# Reading substitutions in an antibody against an ArsR family regulator

The target is an ArsR family transcriptional regulator from Halobacteria, or possibly one domain of it. Its binding site is mostly helical and mixes small hydrophobic side chains with histidines and charged residues.

Target sequence: MTTDHHESDVGSSLDAMFDVLSHRYRRRILVEVYRRTDRRRRSAFRVEAFSTRDELPEACRVRLHHVHLPKLAAAGFITWDRERGVVDRGPRFREIEPAIRLLHDNREKLPDDWL

Starting antibody Fv: VH: QVQLQESGPGLVKPSETLSLTCTVSGGSLSSIDLFVGWIRQPPGKGLEWIGSIYSLGITLYNPSLKSRVTISVDTSKNQFSLKMNSMTAADTAVYYCARIEWLYDESSTNGYVLVFAYWGQGTLVTVSS VL: QSALTQPPSVSGAPGQRVAISCTGSSADLENLEPFHWYQQLPRTAPKLLIYGKNNRPSGVPDRFSGSQSGTSASLVITGLQPEDEADYFCQSTDEDTLYSVFGTGTKVTVL

Here is the predicted structure of the unmutated complex.
């Protein structure tokens, strides 16, 4: 294993955060994780509780399982237990948390469809 | 290296049920993530998506075929299955199973696009009296 | 569900440029993911050629390129070779339903 002298992975996450935030499903997942796990309760987010206005909930579940949850987990922002269907804060969640808080605290200034 | 191979009857009588399998070799369904779409091609014509099976056994079907198609998986046999009821001459086609992959594409709003990345060889099914 | 529309055939001499269009023109084809292209050589299964904006899987020559805008896409073959004679299909997926839809197919003939 080689060590990167520039530590670029640590300080260069802004583009990664915007990429993750560029889809409403990923924004909704991160907001739910932020809200549920910030209150000192064991209120892990259950994937089955994710809801949307989509006409085909099965297609939404497919995209969550194949695209959005893997993308968030690979970025380190969540952990995802596939067998139990639960999502929790990942090891790098504190890197994106300030952005989530900023958006949430200023949600009245955002377009109605930001989530 | 995981491979897909379709098998089933080459001839089906009208009104009968087609039953095809897609056998996985080179790996175990219990230890790998493998998802497939079923696609058919009538002779001299284009490709038609029949349906797909994803994680948790979620299945999606072409709406024009949904009433008579069932796709399933049997992990103990390393097989995916396609059943299609009420076959007619219009159902004569080469039937394929193809591996579904989600690949990065910068122009996609989801970030990833669904492709049929690797196809089996196909099996011809003829519907004839 | 409508198929994506492609010309039935295009032709060119070796070395020429050919282009194949793919269009989703019906109302049920209004919300599609980026398009993909498959090459089907005679009596073989289709093979992924181009996906999304202009991504080429390993082993696909750079004379194959793709472009897309709205509900339309184009596959371009420059420097046409005899081995490029095949059927070409576009494909996309509905953003909301995940239903996949293929094009009607285009036969490329090398003169």

Antibody residues carry the prefix H: (heavy chain) or L: (light chain) and are numbered sequentially along each chain. Target residues, such as V62, have no prefix. Each mutant is compared with the working design, the best one so far. All structures and effects on binding come from computation rather than measurement.

## 1. H:Y54M

What would you expect H:Y54M to do to binding strength, if anything? It is predicted to weaken it, so tyrosine stays.

In CDR-H2, H:Y54 rests against V62 and H66. Methionine reaches only V62, and new packing between H:S55 and H65 apparently does not compensate. A broad, rigid ring may suit this surface better than a flexible chain.

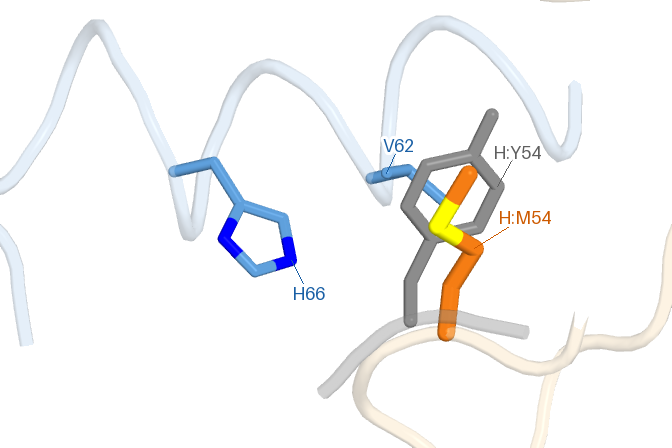
H:Y54M beside V62 and H66, with the old side chain gray, the new one orange and target residues blue. In every panel, a dashed line is a polar contact in that particular model; the description keeps to bonds found in a majority of the models.

## 2. L:E33R

Does L:E33R improve, impair or maintain binding? It likely maintains it, by prediction, and the working design is unchanged.

L:E33, in CDR-L1, forms a salt bridge with R63, whereas arginine finds no lasting contact. Since even charge reversal is tolerated, the bridge seems to contribute little.

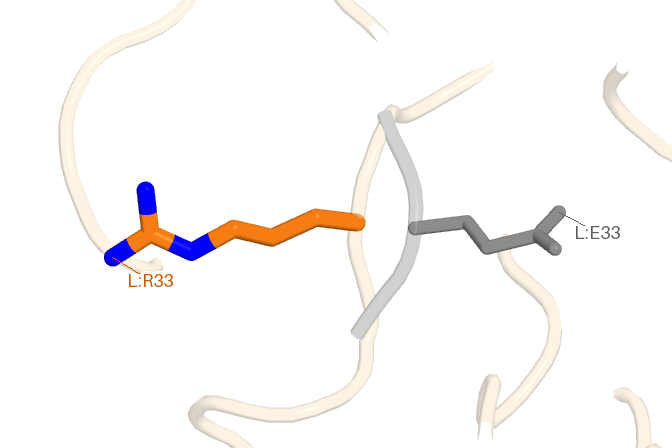
L:E33R, with the old binder overlaid on the new pose and no target residue near enough to draw.

## 3. L:E95Q

If L:E95Q were made, would binding suffer? No, it is expected to hold steady, and glutamate is retained.

Both residues at this CDR-L3 position make a backbone hydrogen bond with R63. Such a bond needs no negative charge, which may explain why the similarly shaped amide serves equally well.

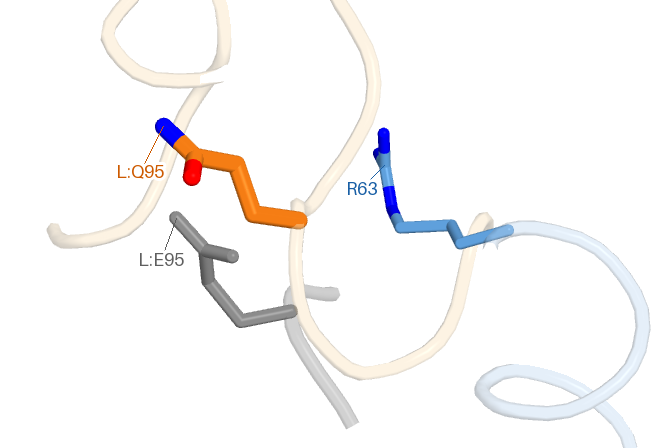
L:E95Q shown with target residue R63.

## 4. L:E33T

Can you tell whether L:E33T improves or worsens binding? Neither; it looks neutral in the prediction and is not adopted.

Short, uncharged threonine gives up the salt bridge to R63 and makes no stable contact in its place. Salt bridges often yield little net benefit, because both charges must shed water to pair, and that may apply here.

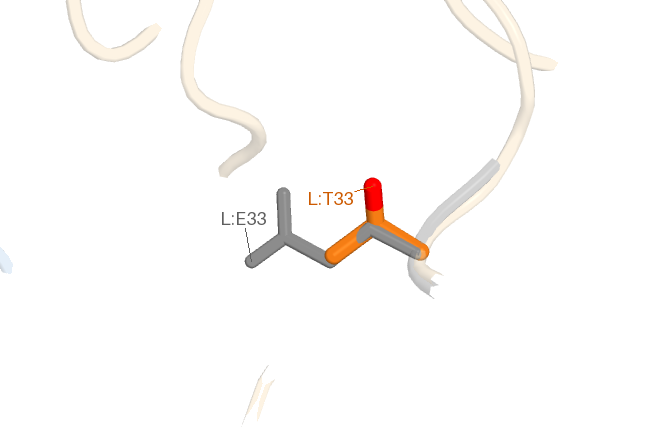
L:E33T, with the earlier binder superimposed on the new pose and no target residue within drawing range.

## 5. L:Y99N

What effect, if any, would you expect from L:Y99N? It is predicted to strengthen binding, and this mutant becomes the working design.

The CDR-L3 tyrosine lies against the target's L56, while asparagine has no consistent target partner. The contacts do not explain the gain, though removing a bulky ring might let the loop settle more comfortably.

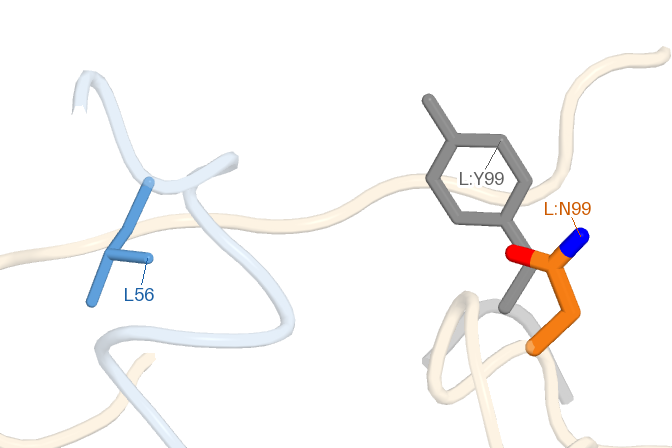
L:Y99N shown with the target's L56.

## 6. H:T109R

Would you estimate that H:T109R improves, impairs or maintains binding? Predicted binding improves, and the substitution is carried forward.

In CDR-H3, threonine's backbone hydrogen bond with R26 gives way to one between arginine and K71. Elsewhere, L:E95 gains a salt bridge to R63. The benefit may reflect a wider adjustment of the interface, as the arginine forms no salt bridge itself.

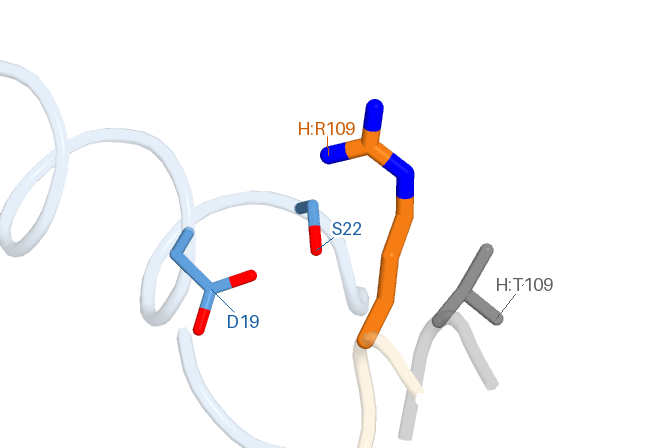
H:T109R shown with target residues D19 and S22.

## 7. H:L56R

Would binding suffer if H:L56R were made? Yes, the prediction is that it would, so leucine remains.

This CDR-H2 leucine only grazes R61, and arginine only grazes H65. The salt bridge between L:E95 and R63 also disappears. One plausible cause is that added positive charge is unwelcome near the target's own arginines.

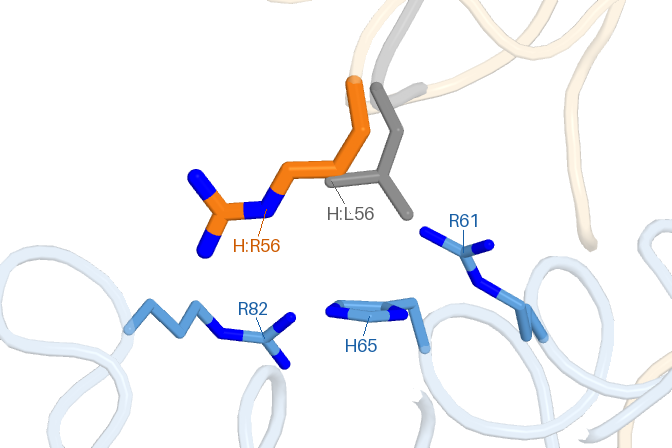
H:L56R among target residues R61, H65 and R82.

## 8. L:E33D

Can you say whether L:E33D improves or worsens binding to the target? Neither; the computed effect is neutral, and the working design stands.

Aspartate preserves the salt bridge to R63 despite its shorter reach. Keeping, removing and reversing the charge all give similar predictions, suggesting that this CDR-L1 position is peripheral.

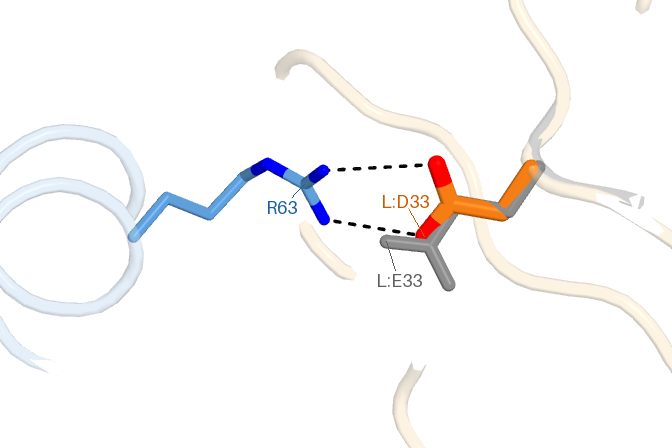
L:E33D next to target residue R63.

## 9. L:L98F

How would you expect binding strength to respond to L:L98F? It is predicted to fall sharply, and the mutant is set aside.

L:L98, in CDR-L3, nestles against A59, V62 and R63. With phenylalanine, the complex cannot be modelled reliably, so its contacts are unknown. The larger, rigid ring may simply not fit against this part of the helix.

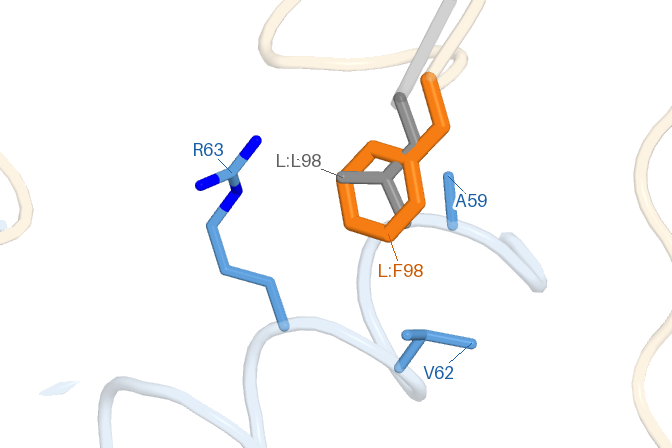
L:L98F shown with target residues A59, V62 and R63.

## 10. H:Y112W

Is H:Y112W likely to improve, impair or maintain binding? It is predicted to impair it, so tyrosine is kept.

This CDR-H3 tyrosine lies across V67, P70 and K71. Tryptophan keeps V67 and P70 but loses K71, while L:E95 picks up a hydrogen bond to H23. The bigger ring system seems a poorer match for the shape of this patch.

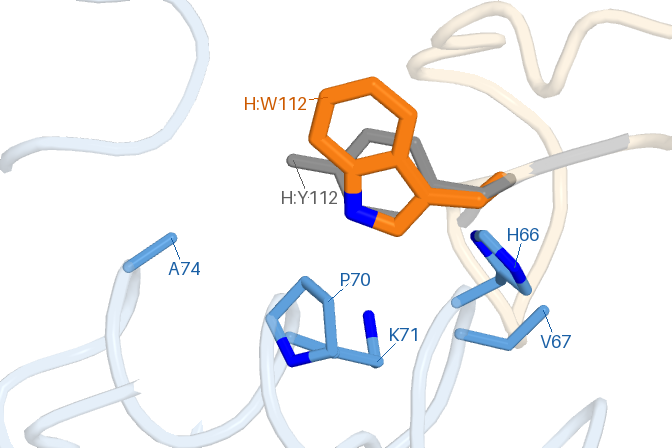
H:Y112W shown with target residues H66, V67, P70, K71 and A74.

## 11. H:F35S

If H:F35S were made, would binding suffer? No, modelled binding actually improves, and the substitution joins the working design.

In CDR-H1, phenylalanine presses against H66, whereas serine hydrogen bonds to it. Nearby, H:I32 gains a backbone hydrogen bond with H65 and packing against R82 and E83. H:S55 stops packing against H66, and L:E95 loses its salt bridge to R63. A small hydroxyl suits a histidine neighbour, and the freed space may let the loop approach more closely.

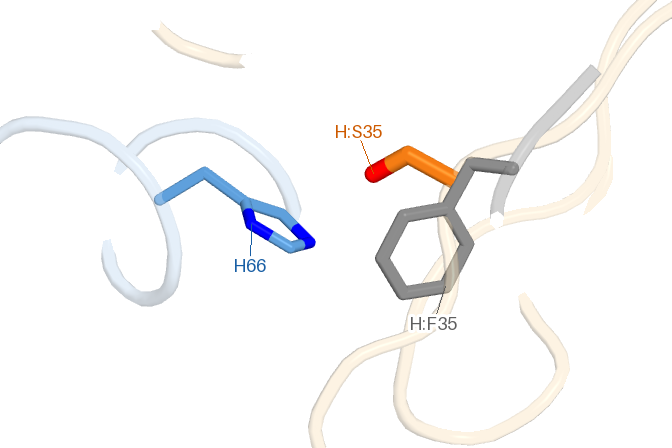
H:F35S beside target residue H66.

## 12. H:I58L

Can you tell whether H:I58L helps or harms binding? Neither; it is predicted to be neutral, and isoleucine stays.

Both isomers cover E58, R61 and V62 from CDR-H2, so either branching pattern seems to fit. H:Y54 gains contact with H66 and H:L60 with E58, while H:S35 loses its hydrogen bond to H66. These shifts may offset each other.

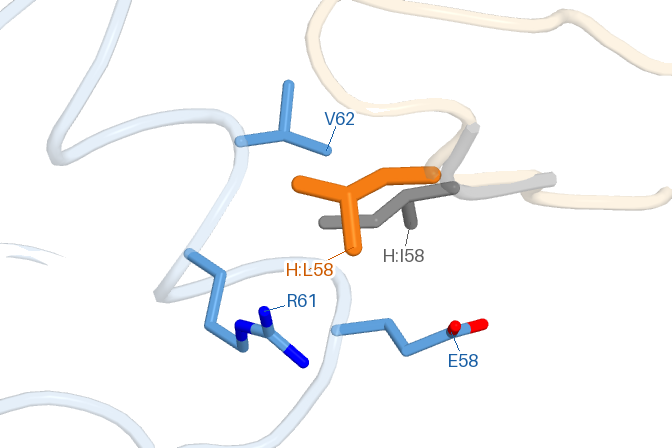
H:I58L shown with target residues E58, R61 and V62.

## 13. H:Y54Q

What would you expect H:Y54Q to do to binding? Probably weaken it, according to the prediction, so it is not kept.

Tyrosine now rests only on V62, as does glutamine. H:S55 regains its packing against H66, but H:I32 loses its bond with H65 and its contact with E83, and H:S35 loses its bond to H66. Since methionine also fares worse here, the ring may provide a firm shape that flexible side chains lack.

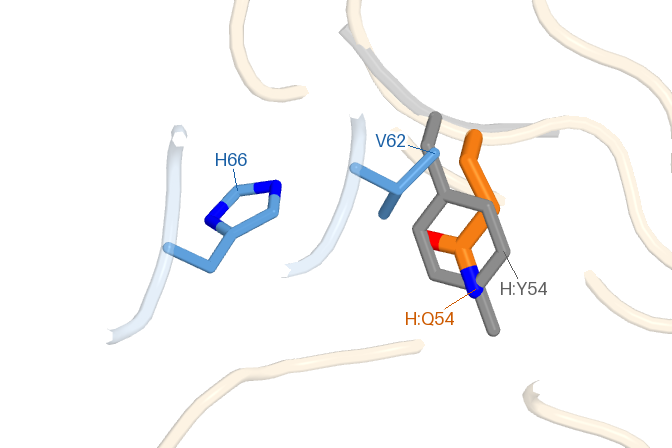
H:Y54Q beside target residues V62 and H66.

## 14. H:L34I

Would you estimate that H:L34I improves, impairs or maintains binding? It is expected to maintain it, and leucine is retained.

Either side chain at this CDR-H1 position merely brushes H66. A conservative swap with so little target contact presumably has little to alter.

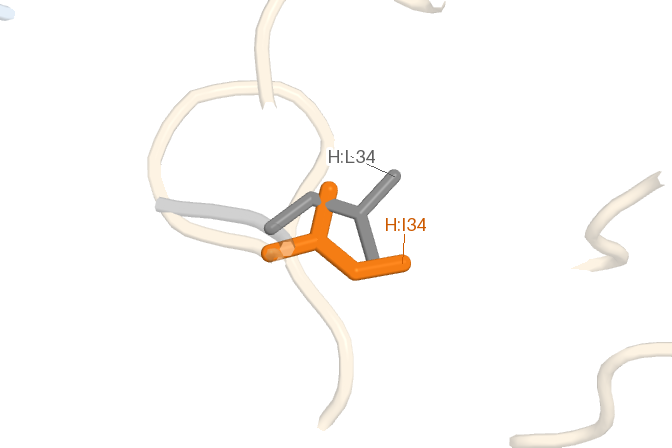
H:L34I, with no target residue close enough to appear.

## 15. L:L98V

Would binding suffer with L:L98V? No, it is predicted to hold steady, and the working design keeps leucine.

Valine still meets A59 and R63 but no longer reaches V62. H:L60 gains packing against E58 and V62, and H:Y54 against H66, while H:S35 loses its hydrogen bond to H66. Set beside phenylalanine, this suggests that the interface can adapt to a smaller aliphatic residue here far more easily than to an aromatic one.

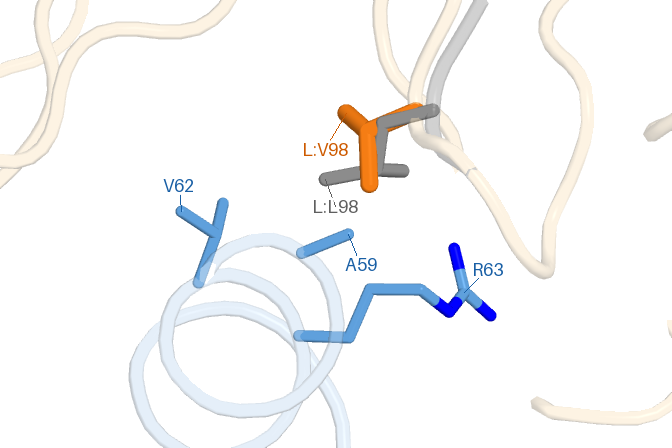
L:L98V shown with target residues A59, V62 and R63.

## The resulting design

The best design is H:F35S/H:T109R/L:Y99N. It is predicted to bind far better than the starting antibody, and its interface is modelled with confidence.

Final sequence: VH: QVQLQESGPGLVKPSETLSLTCTVSGGSLSSIDLSVGWIRQPPGKGLEWIGSIYSLGITLYNPSLKSRVTISVDTSKNQFSLKMNSMTAADTAVYYCARIEWLYDESSRNGYVLVFAYWGQGTLVTVSS VL: QSALTQPPSVSGAPGQRVAISCTGSSADLENLEPFHWYQQLPRTAPKLLIYGKNNRPSGVPDRFSGSQSGTSASLVITGLQPEDEADYFCQSTDEDTLNSVFGTGTKVTVL

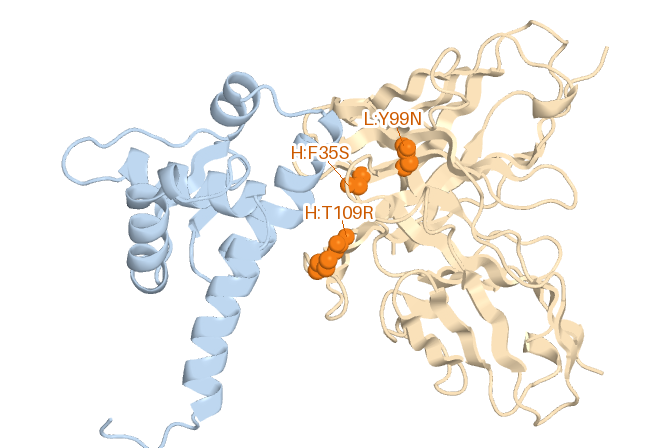
The whole final complex, with the target pale blue, the binder pale orange and side chains that differ from the start as orange spheres.

## What this target wants from a binder

The predictions favor well-fitted hydrophobic side chains along the helical stretch from E58 to K71. Aliphatic residues suit one end: isoleucine or leucine at H:58, and leucine or valine at L:98. Tyrosine is preferred at H:54, over V62, and at H:112, over V67, P70 and K71. H:W102 covers V62, H66 and V67 and hydrogen bonds to H66, although no mutant tests it. The hydrogen bonds from H:S55 to H65 and H66, and from H:N110 to R26, are likewise not probed directly.

The predictions also favor serine over phenylalanine at H:35 and asparagine over tyrosine at L:99, so a ring that touches the target is not always an asset. Arginine is preferred to threonine at H:109, even though it is not among the final contacts. Charge seems to matter little at L:33, or at L:95 in the starting design.

The choices to avoid, by prediction, are extra bulk at L:98 above all, tryptophan at H:112, flexible replacements for the ring at H:54, and arginine at H:56 near the target's positive charges.